# Side-chain substitutions in a minibinder against a Flavobacteriales lipocalin-like protein

A phenylalanine on a target helix stood out at this site, with both helices of the starting binder gathered around its ring. The target was a lipocalin-like domain-containing protein from Flavobacteriales, and the binder was a 93-residue minibinder. All structures were predicted, and every outcome reflects a computed interface score, not a measurement.

Target sequence: MFKVFCLASFLAVSSLINAQKITKENVTGFWKLKEAGFYEGKEKVIKEFDNCRLMRNYAIREDGFAVYNYTEGSVGNCSPSEPRLSFWRIVENRIQFYVDDQNILEEVVVIMNKDNTITFSSYIPERKKVDGDAFAEKIANTVHYDILEKQ

Starting binder: MRATMRRFRRDGRPMIRIDFTFPPDEDPGFLAWLQHQVAKTLDVEAGDGTSAELQRLPGRVVLVVDLPARFAELAEELVQAVRTLVDAHRASQ

Computed backbone of the complex, before any changes:
Amino acid sequence: MFKVFCLASFLAVSSLINAQKITKENVTGFWKLKEAGFYEGKEKVIKEFDNCRLMRNYAIREDGFAVYNYTEGSVGNCSPSEPRLSFWRIVENRIQFYVDDQNILEEVVVIMNKDNTITFSSYIPERKKVDGDAFAEKIANTVHYDILEKQ
Amino acid sequence: MRATMRRFRRDGRPMIRIDFTFPPDEDPGFLAWLQHQVAKTLDVEAGDGTSAELQRLPGRVVLVVDLPARFAELAEELVQAVRTLVDAHRASQ
Repeated sequence: MFKVFCLASFLAVSSLINAQKITKENVTGFWKLKEAGFYEGKEKVIKEFDNCRLMRNYAIREDGFAVYNYTEGSVGNCSPSEPRLSFWRIVENRIQFYVDDQNILEEVVVIMNKDNTITFSSYIPERKKVDGDAFAEKIANTVHYDILEKQ
Repeated sequence: MRATMRRFRRDGRPMIRIDFTFPPDEDPGFLAWLQHQVAKTLDVEAGDGTSAELQRLPGRVVLVVDLPARFAELAEELVQAVRTLVDAHRASQ
């Protein structure tokens, strides 16, 4: 009885590990922002974005280049910023968007979702206690996320 | 780390720019993390018109932060918070 339970647990763990594995093949594509927010502890706080902000996107290309298109403003006054151009690479469960080893532009934890979406989350390698500065502590420890849909 | 703040106009809108200047050998992983967390925090706290970008210039790296001038108090809090984070990071090295 116990050995059967252990075998089932190993199979379940293997399935979860495979479902979360990222590869160059599954991260390439044109990814449009669908949802953004942050976590307060275990609670997800969804930020209401208008259609202007939802035009933000990543073009993650097989040739090793990435283009991030940022928009700001509101519907009717939506302004694109200059696109961010970079290389990209996978490091464990993260993507680094970079120019060179001394110039990393963004690094995010990546989760491949089952619904043709990808999640980018804040990479927080270690939690910091920042004495006497609540805003610094908030900046350091808040996990922000973007859910993007493949187009 | 040195922080300077100036006002300017973008498309008729009053804005604040904060330049956080670092030596060229500051930990690039820390700076990328700082840029990301600052950009995301400002998007939550101030919203439209905010940005945070790293620029590598001769002899320095600059985290350039833009936000609407109506958020001047937030800008001052951010300067202090970034100084706190930088000091904490350097102390852990």

Binder helix 1 ran from target Gln102 and Ile104, past Ser122, to Phe38. Helix 2 lay against the target helix bearing Phe135, Ala136 and Ile139.

## Lys40His

Binder Lys40, in helix 1, rested against target His144 and formed a salt bridge with Asp146. With histidine there, the variant was superior to the start by the score and became the running best.

His40 kept the His144 contact but gave up the salt bridge, and binder Asp43 lost its backbone hydrogen bond to target Lys47. A compact ring may suit His144 better than a flexible lysine does, though the contacts alone did not explain the gain.

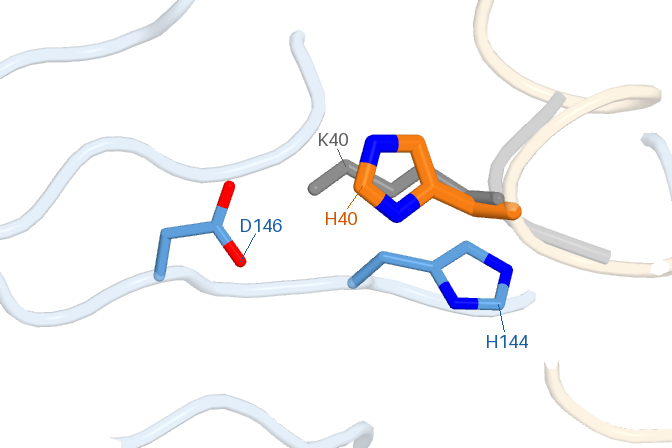
Lys40His near target His144 and Asp146, with the old side chain in gray, the new one in orange and target residues in blue. Here and below, any dashes link polar atoms that lie close in one sampled model; only those that persist from model to model count as bonds in the text.

## Val44Thr

Threonine replaced binder Val44, a helix 1 residue that leaned on target Phe38. This variant was inferior to the running best by the score.

Thr44 still touched Phe38, and binder Arg56 picked up a contact with target Asn103. Threonine has nearly valine's shape, so the likely cost was putting a hydroxyl where a methyl had faced an aromatic surface.

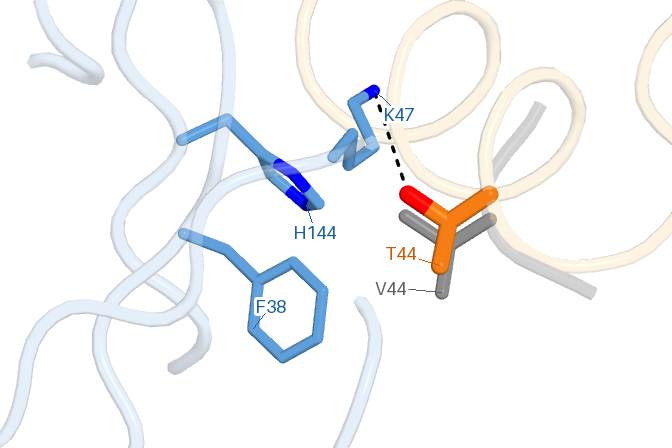
Val44Thr with target Phe38, Lys47 and His144.

## Val44Arg

The same valine against target Phe38 was changed to arginine. By the score the result was inferior, and Val44 stayed.

Arg44 maintained the Phe38 contact and paired with target Glu40, but its charge came close to target Lys138. Binder Gln37 also lost its packing against target Ile139. Repulsion may have contributed, but a preference for a nonpolar partner at Phe38 would account for both threonine and arginine.

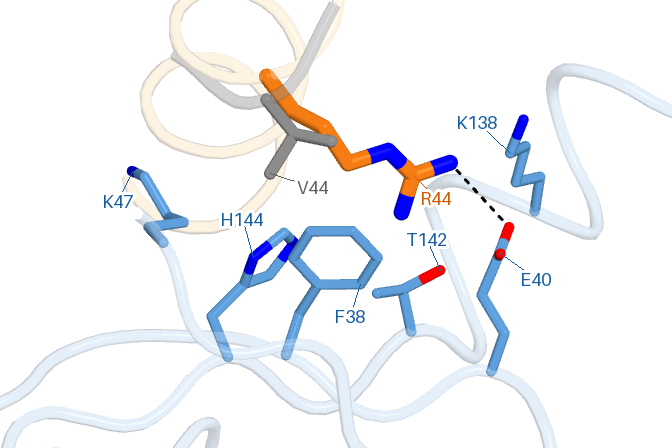
Val44Arg among target residues including Phe38, Glu40 and Lys138.

## Trp33Phe

Binder Trp33, which sat in helix 1 against target Ala140, was reduced to phenylalanine. The variant proved superior by the score, so Phe33 was carried forward with His40.

The smaller ring reached target Ile124 as well as Ala140. It probably settled between these aliphatic side chains more easily than the bulky indole had.

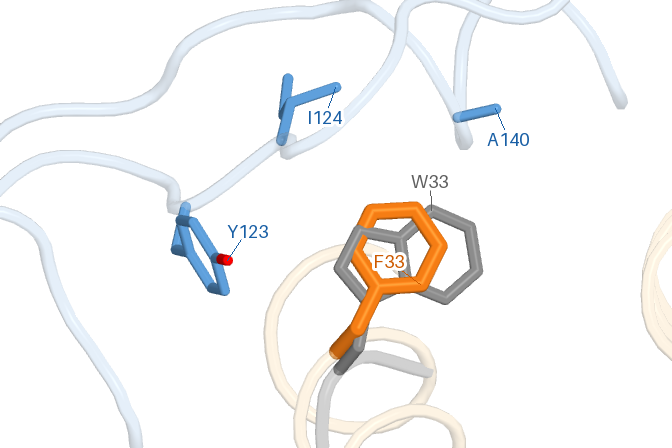
Trp33Phe beside target Tyr123, Ile124 and Ala140.

## Ala88Leu

In helix 2, binder Ala88 had no consistent contact with the target. Substituting leucine left the score about level, and the change was not kept.

Leu88 reached target Val130, while binder Thr84 lost its contact with that residue. The variant seems to have merely traded one partner of Val130 for another.

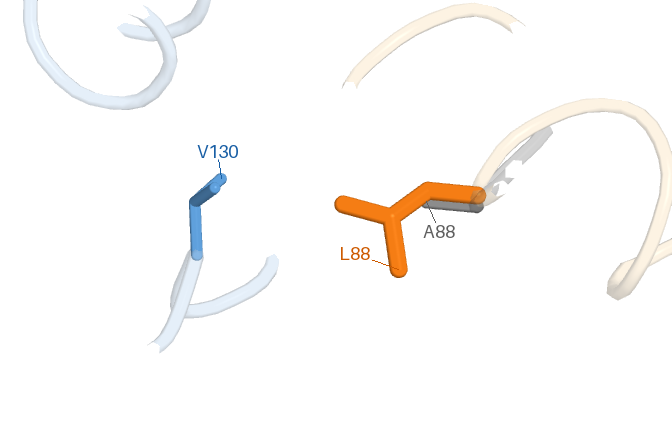
Ala88Leu and target Val130.

## Thr84Lys

Binder Thr84, in helix 2, touched target Val130, Asp133 and Ala136 and hydrogen-bonded to Asp133. The lysine variant scored about the same as the running best, which kept threonine.

Lys84 made a salt bridge with Asp133 and stayed on Val130 but left Ala136, while binder Leu85 gained target Ala140. The charge pair plausibly just offset the lost hydrogen bond and packing.

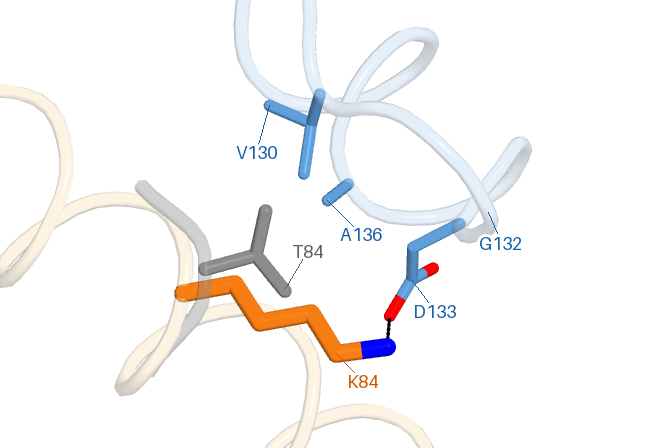
Thr84Lys with target Val130, Gly132, Asp133 and Ala136.

## Glu77Ile

Isoleucine took the place of binder Glu77, a helix 2 residue lying against target Phe135. The score barely moved, and Glu77 remained.

Ile77 also touched Phe135, as now did binder Glu45. A hydrophobic residue beside an aromatic ring often helps, but this position may have been too exposed to solvent to benefit.

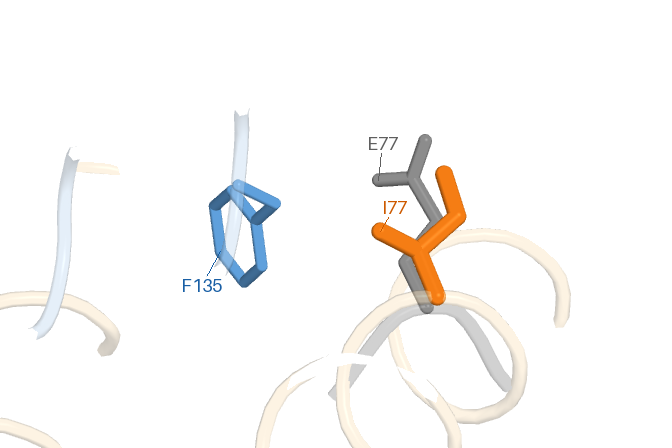
Glu77Ile next to target Phe135.

## Leu78Val

Binder Leu78, another helix 2 neighbour of target Phe135, was shortened to valine. The variant was neither superior nor inferior by the score and was set aside.

Val78 still reached the ring, and binder Leu85 added a contact with target Ala140. Leucine's full length was apparently unnecessary.

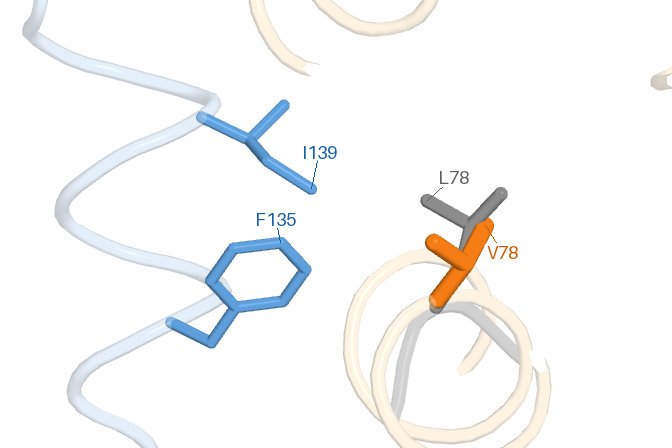
Leu78Val with target Phe135 and Ile139.

## Ala81Leu

Binder Ala81, in helix 2, nestled against target Phe135 and Ala136. Enlarging it to leucine gave a variant that was far inferior by the score, and alanine was retained.

The prediction could not place this binder reliably, so no new contacts could be read. Most likely the helices met so closely here that a leucine could not fit without pushing them apart.

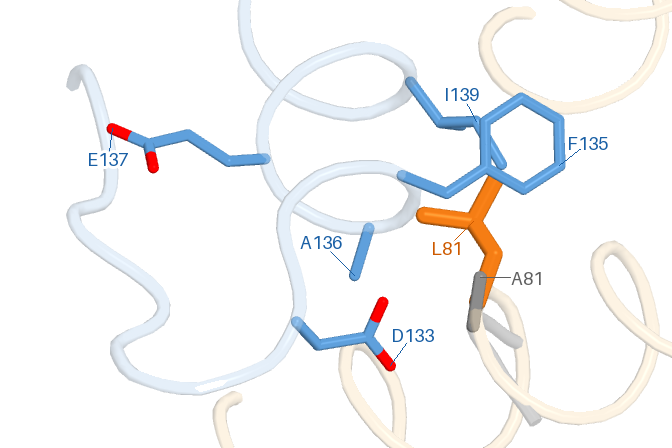
Ala81Leu laid onto the earlier design's pose, with target Asp133, Phe135, Ala136, Glu137 and Ile139.

## Pro28Ile

Binder Pro28, early in helix 1, touched target Gln102 and Ile104 in the running best. Its replacement by isoleucine was inferior by the score and was dropped.

Ile28 held both contacts. Binder Ala32 gained target Glu106, binder Leu54 gained target Leu105, and binder His40 hydrogen-bonded to target Asp146, while binder Thr84 lost target Val130. These changes did not explain the decline. Proline's rigidity may have helped define the start of the helix.

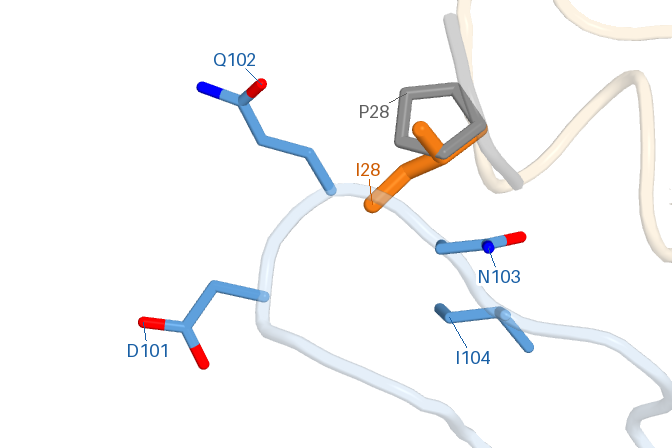
Pro28Ile alongside target Asp101, Gln102, Asn103 and Ile104.

## Thr84Arg

Arginine was substituted for binder Thr84, the hydrogen-bond partner of target Asp133 and neighbour of Val130 and Ala136. By the score it roughly tied with the running best, which stayed unchanged.

Like lysine, Arg84 formed a salt bridge with Asp133, kept Val130 and lost Ala136, and binder Leu85 again reached target Ala140. A positive charge here seemed worth no more than threonine's short polar contact.

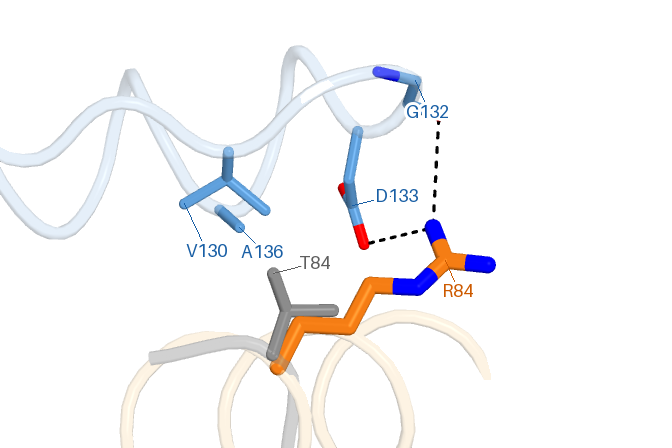
Thr84Arg near target Val130, Gly132, Asp133 and Ala136.

## Leu78Ala

Binder Leu78, in contact with target Phe135, was cut back to alanine. The score was essentially unchanged, and leucine stayed in the running best.

Ala78 only grazed Phe135, but binder Glu45 now met that ring and binder Thr41 met target Lys138. These contacts may have compensated, although the valine result also suggested that position 78 contributed little.

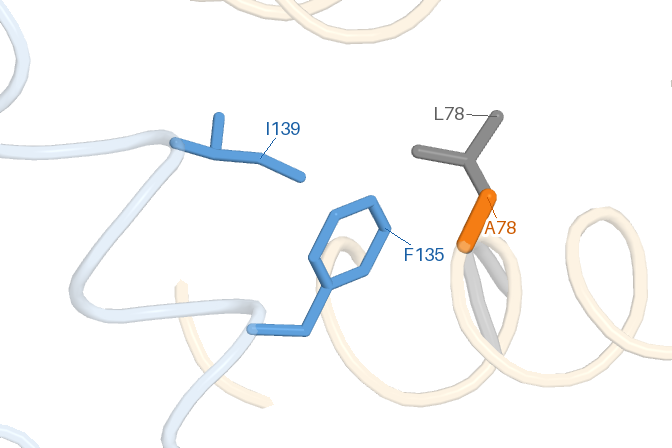
Leu78Ala beside target Phe135 and Ile139.

## Glu77Gln

Changing binder Glu77 to glutamine removed a charge next to target Phe135 while preserving the shape. This made no appreciable difference to the score and was not adopted.

Gln77 lay against Phe135 as before. With acidic, neutral polar and hydrophobic residues faring alike, the position appeared indifferent to these chemistries.

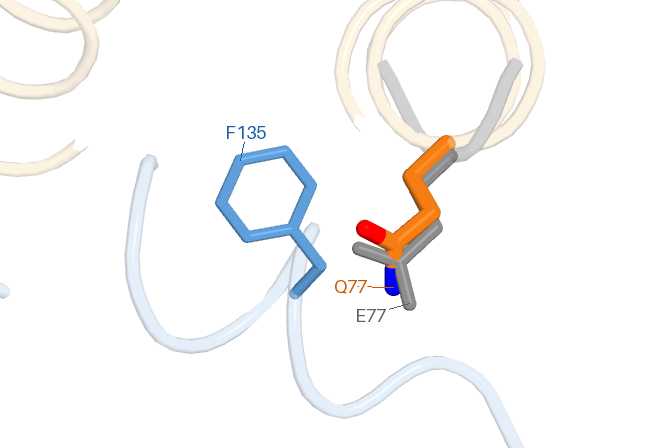
Glu77Gln and target Phe135.

## Val38Phe

Binder Val38, in helix 1, only brushed target Ile139 before it was changed to phenylalanine. The variant came out inferior by the score, leaving valine in place.

Phe38 packed against Ile139, but binder Gln37 and Leu85 stopped doing so, and binder Ala81 lost target Phe135. Farther away, binder Arg10 and Asp43 formed salt bridges with target Glu72 and Arg56 respectively, and binder Asp48 hydrogen-bonded to the backbone of target Gly73. The ring probably wedged the central packing apart, at a cost those polar contacts could not repay.

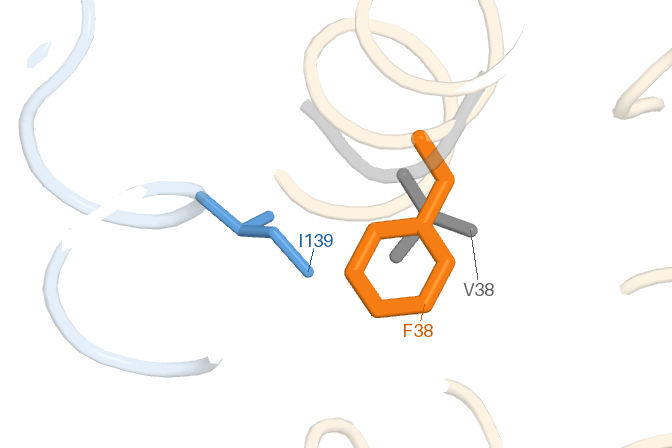
Val38Phe with target Ile139.

## Gln35Arg

Binder Gln35, in helix 1, made only glancing contact with target Leu105. The arginine variant was superior by the score, and Arg35 joined Phe33 and His40 in the running best.

Arg35 hydrogen-bonded to the Leu105 backbone and formed a salt bridge with target Glu106. Binder His36 also gained a hydrogen bond to Glu106, and binder Glu53 paired with target Arg84. Arg35 itself lay near that target arginine, but the new polar network presumably outweighed the repulsion.

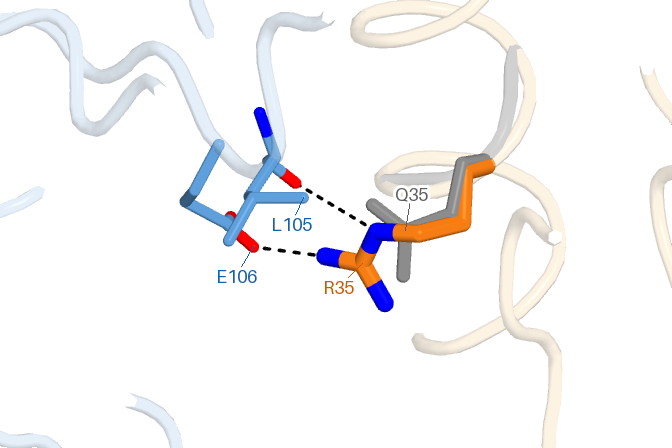
Gln35Arg next to target Leu105 and Glu106.

## His89Trp

Tryptophan replaced binder His89, a helix 2 residue that scarcely reached target Lys128. The variant was on a par with the running best by the score and was not carried forward.

Trp89 made equally little contact, although binder Ser92 gained a hydrogen bond to Lys128. The position was probably too peripheral for a larger ring to matter.

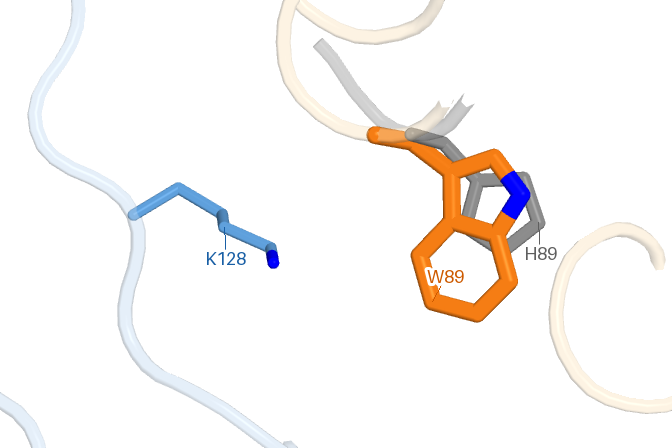
His89Trp near target Lys128.

## The design with Trp33Phe, Gln35Arg and Lys40His

The overall best combined these three helix 1 substitutions. It was far superior to the start by the score, and its interface was predicted with confidence.

Final binder: MRATMRRFRRDGRPMIRIDFTFPPDEDPGFLAFLRHQVAHTLDVEAGDGTSAELQRLPGRVVLVVDLPARFAELAEELVQAVRTLVDAHRASQ

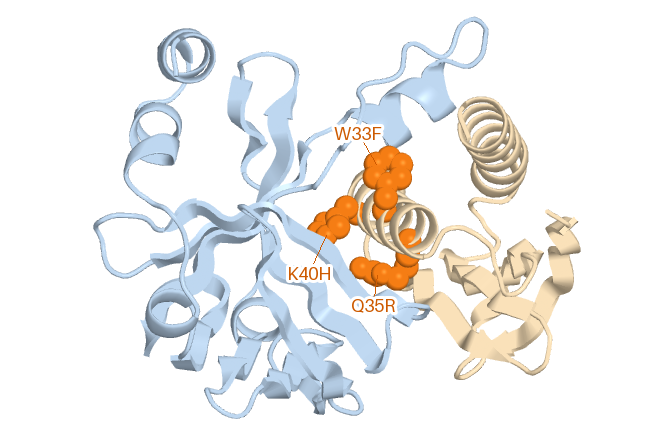
The whole final complex, with the target in pale blue, the binder in pale orange and the side chains that differ from the start as orange spheres.

## What the predictions favored

On binder helix 1, the predictions favored phenylalanine at 33 against target Ile124 and Ala140, arginine at 35 for Glu106 and the Leu105 backbone, histidine at 40 against His144, and nonpolar valine at 44 on Phe38. Binder His36 and Gln37 hydrogen-bonded to target Ser122, and binder Thr41 and Leu85 covered target Ile139, though none of these four was varied.

On helix 2, the clearest preference was for a small residue at 81, facing target Phe135 and Ala136. Binder positions 77, 78, 84, 88 and 89 accepted the substitutions tried without benefit.

For predicted binding, the changes to avoid were added bulk at binder positions 81 and 38, polar or charged residues at 44, and exchanging Pro28 for isoleucine.